Mutating a minibinder against ribosomal protein bS18-alanine N-acetyltransferase

The binder covers a patch of ribosomal protein bS18-alanine N-acetyltransferase made of several strands, a short helix and surrounding loops, where aromatic and aliphatic side chains lie among charged ones. The starting design has 67 residues and meets this surface mainly through its first two helices. All structures and binding effects here come from computation, and none is measured in a lab.

Target sequence: MCTQEGSSANLSGTGVALRPLSPDDIPEMLEIERLGHSHPWTEGIFSDCFKPGYLLSGAWFGERLVGYAVVAYMFDEAHLLNICVHPDTRGLGVGRQLLCHVTETARSEDMSEVLLEVRLSNKVASKLYQKEGFEEIGRRPGYYPSASGREDARVMSLLLYP

Starting binder sequence: MEPDISAIPLAPRLFARLMEGVSESEKEIYKEGWRRLRELLDDSEDNSPENAIRLFRRIREWLRERR

A model of the two together, with the target as the first chain:
Amino acid sequence: MCTQEGSSANLSGTGVALRPLSPDDIPEMLEIERLGHSHPWTEGIFSDCFKPGYLLSGAWFGERLVGYAVVAYMFDEAHLLNICVHPDTRGLGVGRQLLCHVTETARSEDMSEVLLEVRLSNKVASKLYQKEGFEEIGRRPGYYPSASGREDARVMSLLLYP
Amino acid sequence: MEPDISAIPLAPRLFARLMEGVSESEKEIYKEGWRRLRELLDDSEDNSPENAIRLFRRIREWLRERR
């Protein structure tokens, strides 16, 4: 569980600050996206998410964007659509910081649940989600494109309590 | 303009667009529509973007009939 209650340590503990993104950040987001995903989102898709009902959070080391998360709120559900961390900062806890920000913000917005899909082959992300209390609730066979055809997704959920 | 089907997740993005302009009084039936779409997607053996769009359109039509 992401329980760093009463702390702003998400800012100074790792040297990484979390703050909202703006459309001006899209070029840096695209750069990270292309490094982190085999089938990256396009500029148009990122632009489309700068609308009511979405939460776009960035992780910043100084003035450099080093990660981001995109969440869509759908009624009482928070859907983590995309989370990506620059490879240069892997192993520094940036992904966990972003995920904890997503789940705590969803809790503060009175969401019942955080949902996501993840490639079966993405063991690093799956392990992180499990450590943070997500549980697998299903599979989507052939959900993701891959070099060898298609890859299954694991569907995971974190139930949020009042 | 057609959604970019090369990027997933697709269903939340499609439904978010559908929700643009939905009145407060309609939100409960749209919530049920979303629940039904999730169920169809979760039970589907075909997880291609094309099928996600087909299932979305089926729910969109269901909503039009029930508003």

Each variant is compared with the working design, the best one so far. Residues belong to the binder unless marked as the target's.

1. F15->V with W34->K is predicted to diminish binding sharply. F15 in helix 1 and W34 in helix 2 both rest against target M74 and F75, and W34 also hydrogen-bonds to target E77. The variant has no reliable placement, plausibly because neither valine nor lysine replaces a broad aromatic face.

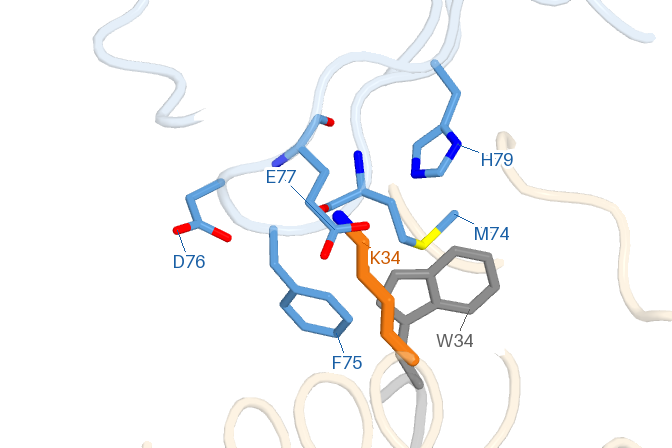
W34->K laid onto the earlier pose near target M74, F75 and E77, with the old side chain gray, the new one orange and target residues blue. These views use one predicted model apiece and draw its polar contacts as dashes; only those that persist from model to model count as bonds in the text.

2. Y30->W with K31->L gives a far poorer predicted binder. In helix 2, Y30 grazes target F75 and K31 lies against it. Both replacements are hydrophobic, yet the binder is no longer placed convincingly, and the old contacts don't explain why.

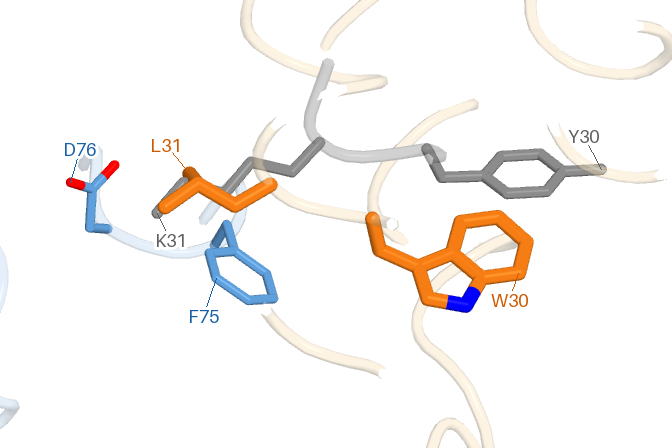
Y30->W and K31->L beside target F75 and D76.

3. With W34->Y and L41->E, predicted affinity falls steeply. No dependable complex emerges. Tyrosine may not reproduce tryptophan's fit against target M74, F75 and H79, though the new charge at 41, which only skims target R140, could also contribute.

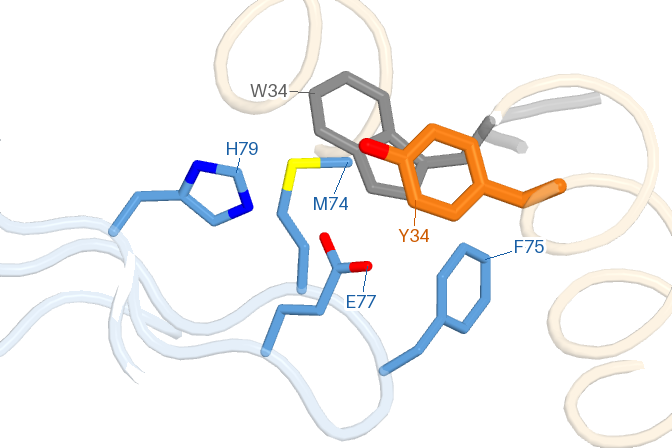
W34->Y with target M74, F75, E77 and H79.

4. K27->L with D42->R is computed to be strongly unfavorable. Position 27 brushes target F75 either way. D42 in helix 2 gives up its salt bridge to target R140, and the arginine lies against target V155 instead. The binder shifts, trading contacts elsewhere, and putting a positive charge near the target's arginine is a likely cause.

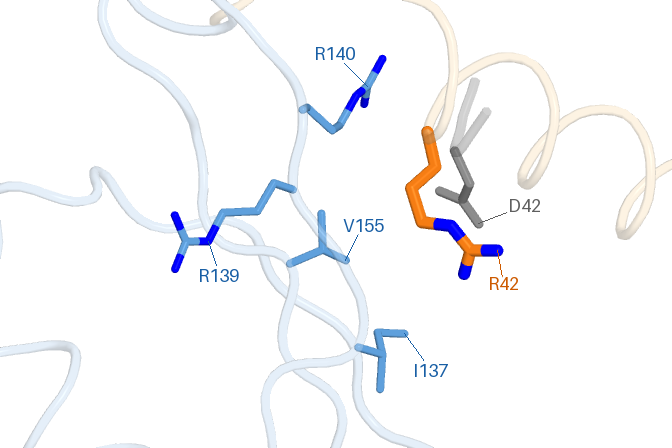
D42->R near target R140 and V155.

5. R13->A, R38->Q and L41->D together make a much poorer predicted binder. R13 in helix 1 lies across target I45 and L81, while R38 in helix 2 forms a salt bridge with target E77. Alanine lacks the reach and glutamine the charge, so either might account for the now uncertain placement.

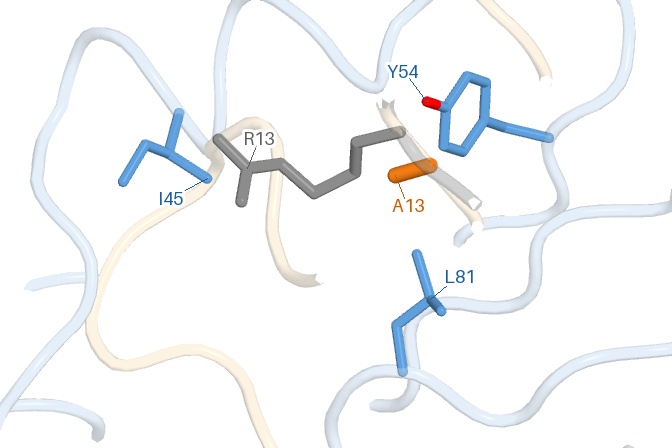
R13->A overlaid on the earlier pose, with target I45, Y54 and L81.

6. Predicted affinity falls a long way with E20->D, R38->V and L41->P. The model cannot settle the binder anywhere. Aspartate shortens the loop side chain that pairs with target K51, valine cannot pair with target E77, and proline probably disrupts helix 2.

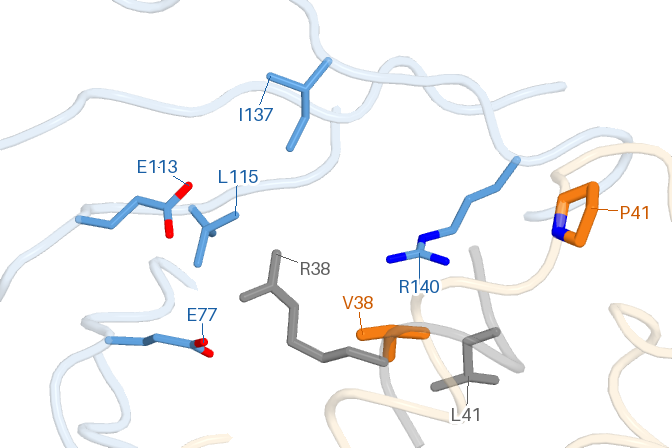
R38->V and L41->P on the earlier pose, near target E77, L115 and R140.

7. L10->W, F15->S and L41->E are predicted to diminish binding greatly. L10 and L41 are marginal contacts, whereas F15 sits against target M74 and F75. Swapping that ring for a small polar group is a reasonable suspect, but there is no trustworthy pose to check.

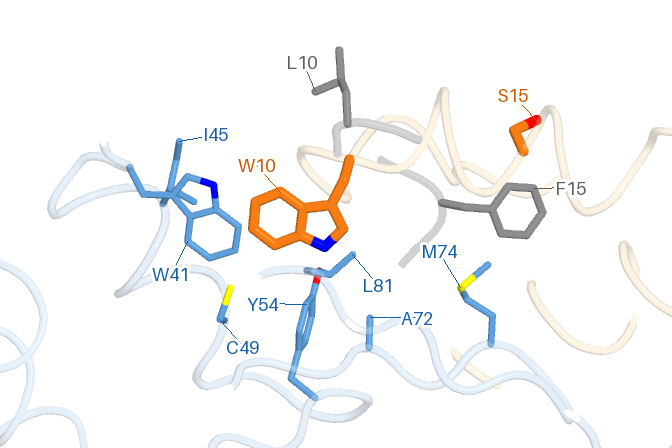
L10->W and F15->S with target W41, I45, Y54, M74 and L81.

8. The set D4->E, I8->V and L41->V is computed to be highly unfavorable. D4, in the opening loop, hydrogen-bonds to target T42, and I8 in helix 1 leans on target Y143 and Y144. These are conservative swaps, and the contacts don't show why the binder's position becomes unresolved.

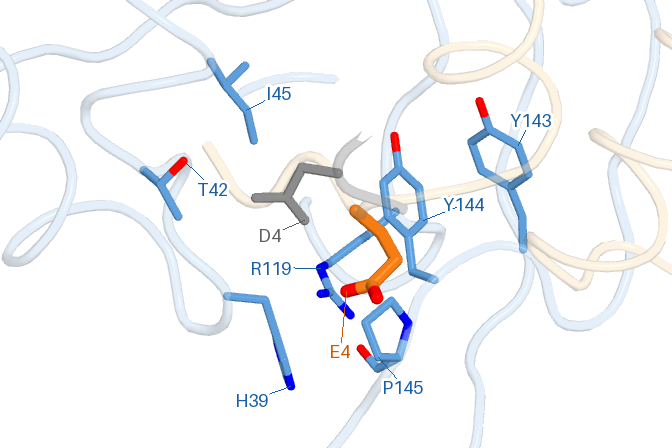
D4->E superimposed on the earlier pose, near target H39, T42 and I45.

9. W34->K with R38->H is a far poorer predicted binder. Both original residues engage target E77, by a hydrogen bond and a salt bridge respectively. Lysine could in principle supply the charge that histidine mostly lacks, but no credible complex forms, perhaps because the tryptophan ring is gone too.

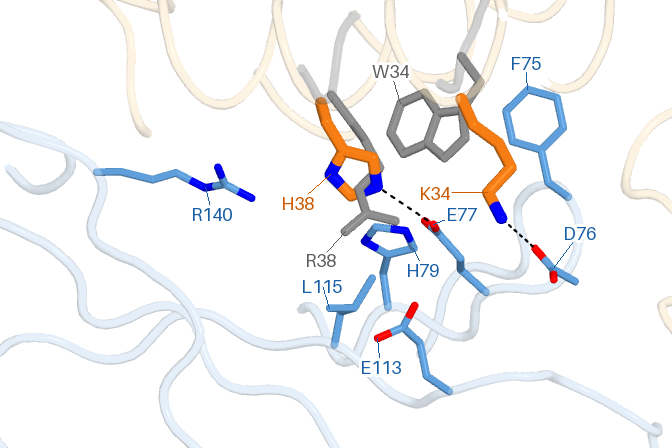
W34->K and R38->H around target F75, E77, H79 and L115.

10. With R17->K, R38->K and D42->T, predicted affinity falls heavily. K17 loses the salt bridge to target D48 while staying near the like charge of target K51. K38 still pairs with target E77 but leaves target L115, and threonine at 42 hardly reaches target R140. The pose moves, suggesting that charge alone does not replace a well-fitted arginine, although the lost aspartate may matter as much.

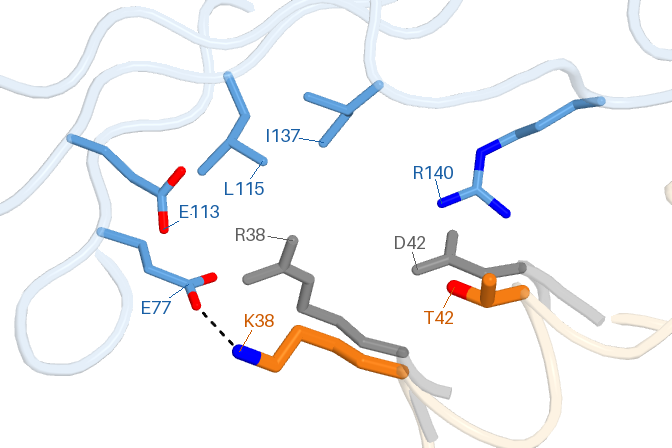
R38->K and D42->T with target E77, L115 and R140.

11. N47->F with A52->V is predicted to diminish binding severely. N47, in the loop after helix 2, nestles against target R140, P141 and Y143 and hydrogen-bonds to that proline's backbone. A52 in helix 3 has no lasting target contact. The variant's placement is unreliable, leaving the cause open.

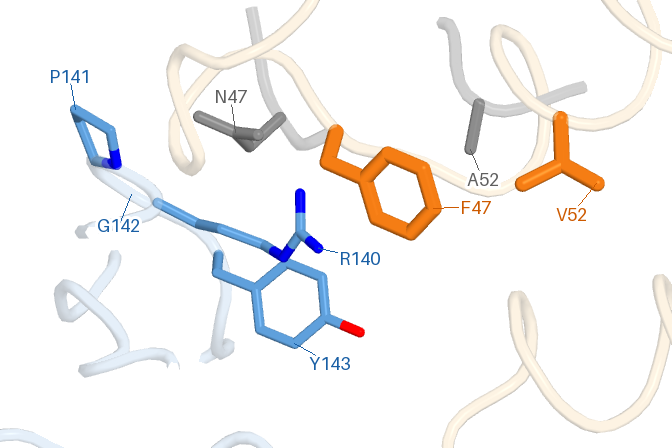
N47->F and A52->V laid over the earlier pose, with target R140, P141 and Y143.

12. R38->Q with N47->L is computed to be very unfavorable. Glutamine cannot form the salt bridge with target E77, and leucine offers no polar group to the loop around target P141. Either may explain why no clear binding position is found.

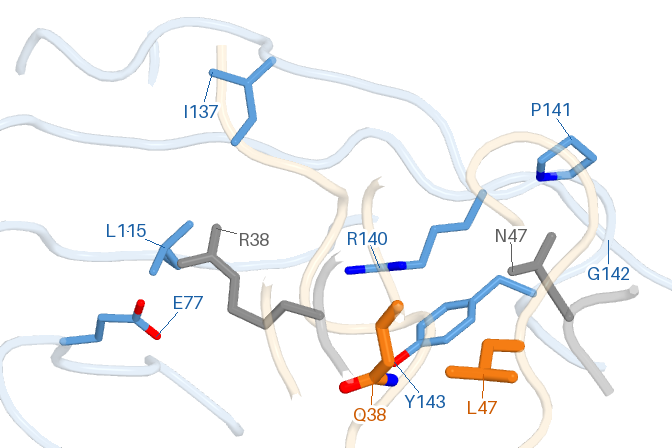
N47->L and R38->Q on the earlier pose, near target E77, R140 and P141.

13. D4->T, L10->A and L41->V yield a much poorer predicted binder. Only D4 has substantial contacts, with target T42 and I45, while the leucines sit at the fringe. Trimming them might loosen the binder's own fold, but without a dependable pose that is a guess.

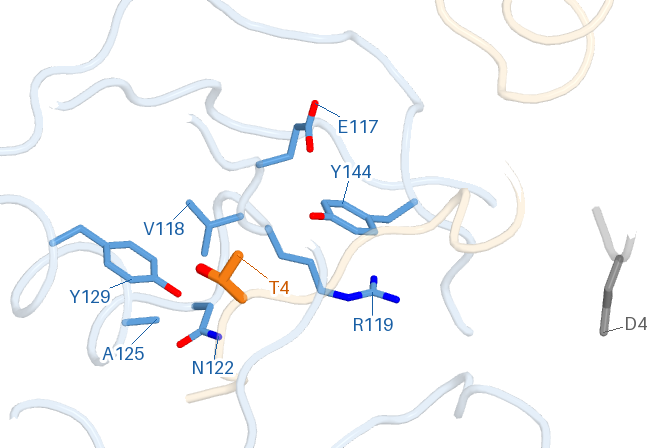
D4->T overlaid on the earlier pose, with target E117, R119 and Y144.

14. P12->I with N47->Y is predicted to boost binding. Position 12 in helix 1 moves from target L81 to target M74 and H79, where isoleucine offers a branched hydrophobic surface. Y47 lacks the old hydrogen bond but lays its ring against target R140 and Y143. The binder shifts, bringing E2 and I5 onto target I45 and S6 onto target Y143, while R13 leaves target L81 and A16 leaves target Y54. Neither mutation can be credited alone, and both enter the working design.

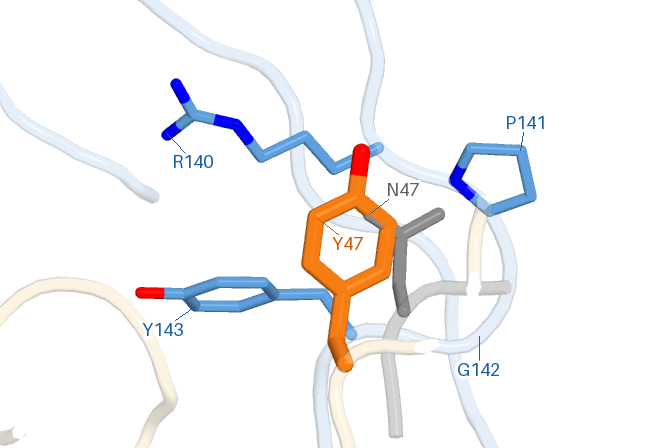
N47->Y beside target R140, P141 and Y143.

15. Predicted affinity falls sharply with E2->Q and W34->M. Q2 lets go of target G44 and I45. M34 keeps target F75 but loses target M74 and the hydrogen bond to target E77, which methionine cannot donate, and I12 also slips off target M74. This again suggests that tryptophan suits the site, although the loop mutation may share the blame.

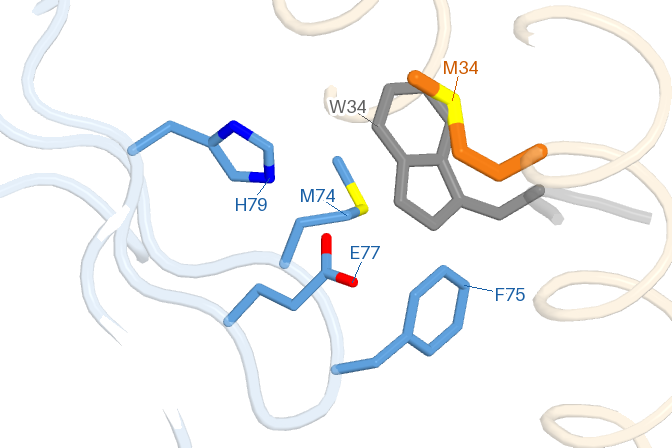
W34->M with target M74, F75, E77 and H79.

16. I5->F, S6->D and I8->F leave predicted affinity about level. F5 stays on target I45, D6 adds target Y144, and F8 keeps target R140 and Y143 but drops target E117. R13 gains target Y54 as I12 loses target M74. The gains and losses seem to cancel, and the working design is unchanged.

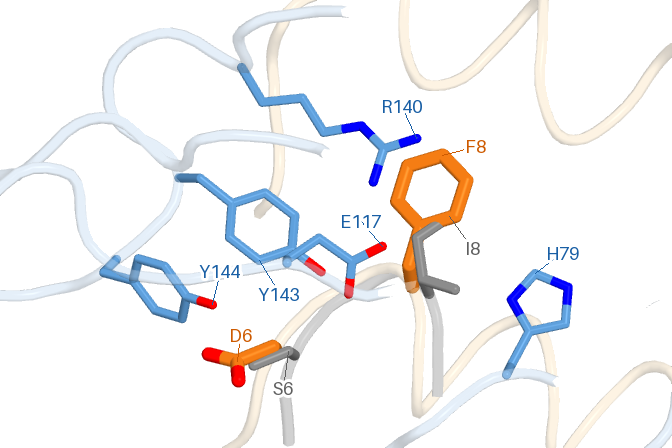
I8->F and S6->D near target E117, R140, Y143 and Y144.

17. D4->P, S6->T and A16->L produce a better predicted binder. D4 has no steady contact in the shifted pose, whereas proline fits against target P40, T42 and I45. T6 hydrogen-bonds to target Y143 and also meets target Y144. Where alanine only grazes target M74, L16 reaches across target G53, Y54 and M74, plausibly filling empty space. E2 trades target I45 for a salt bridge with target R150. The three mutations are carried forward together.

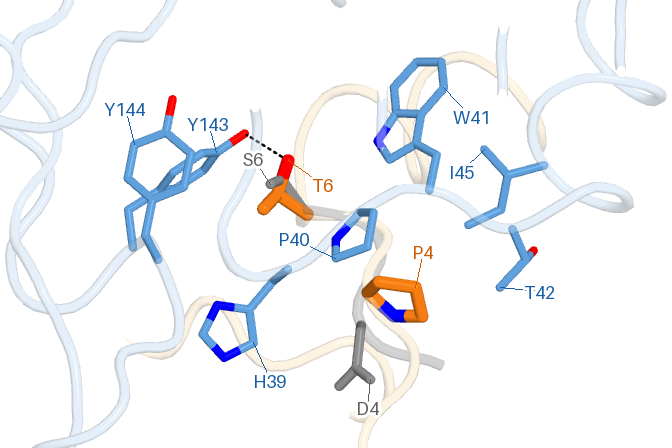
D4->P and S6->T with target P40, T42, I45, Y143 and Y144.

The best design overall carries D4->P, S6->T, P12->I, A16->L and N47->Y. It is a far better predicted binder than the start, with a confidently modelled interface.

Final binder sequence: MEPPITAIPLAIRLFLRLMEGVSESEKEIYKEGWRRLRELLDDSEDYSPENAIRLFRRIREWLRERR

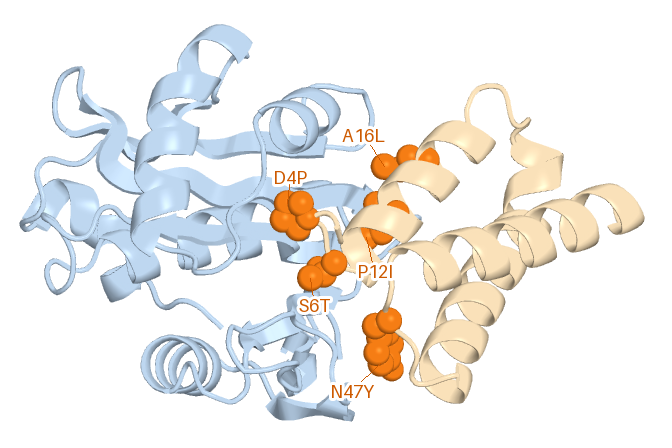
The final complex, target pale blue and binder pale orange, with side chains that differ from the start as orange spheres.

The predictions favor a hydrophobic center on target Y54, M74, F75 and H79, covered by aliphatic I12 and L16 and aromatic F15 and W34, with the tryptophan also hydrogen-bonding to target E77. Around it they favor complementary charges: R38 to target E77, D42 to target R140, R13 to target D48 and K31 to target D76. At the edges, they favor compact P4 near target P40 and I45, a hydroxyl at 6 for target Y143, and Y47 against target R140 and Y143.

They argue against shrinking the rings at 15 and 34, replacing R38, or giving up the negative charge at 42. Every variant altering L41 also fares badly, despite its slight contact. Since all mutations are tested in combination, each single-position preference remains an inference.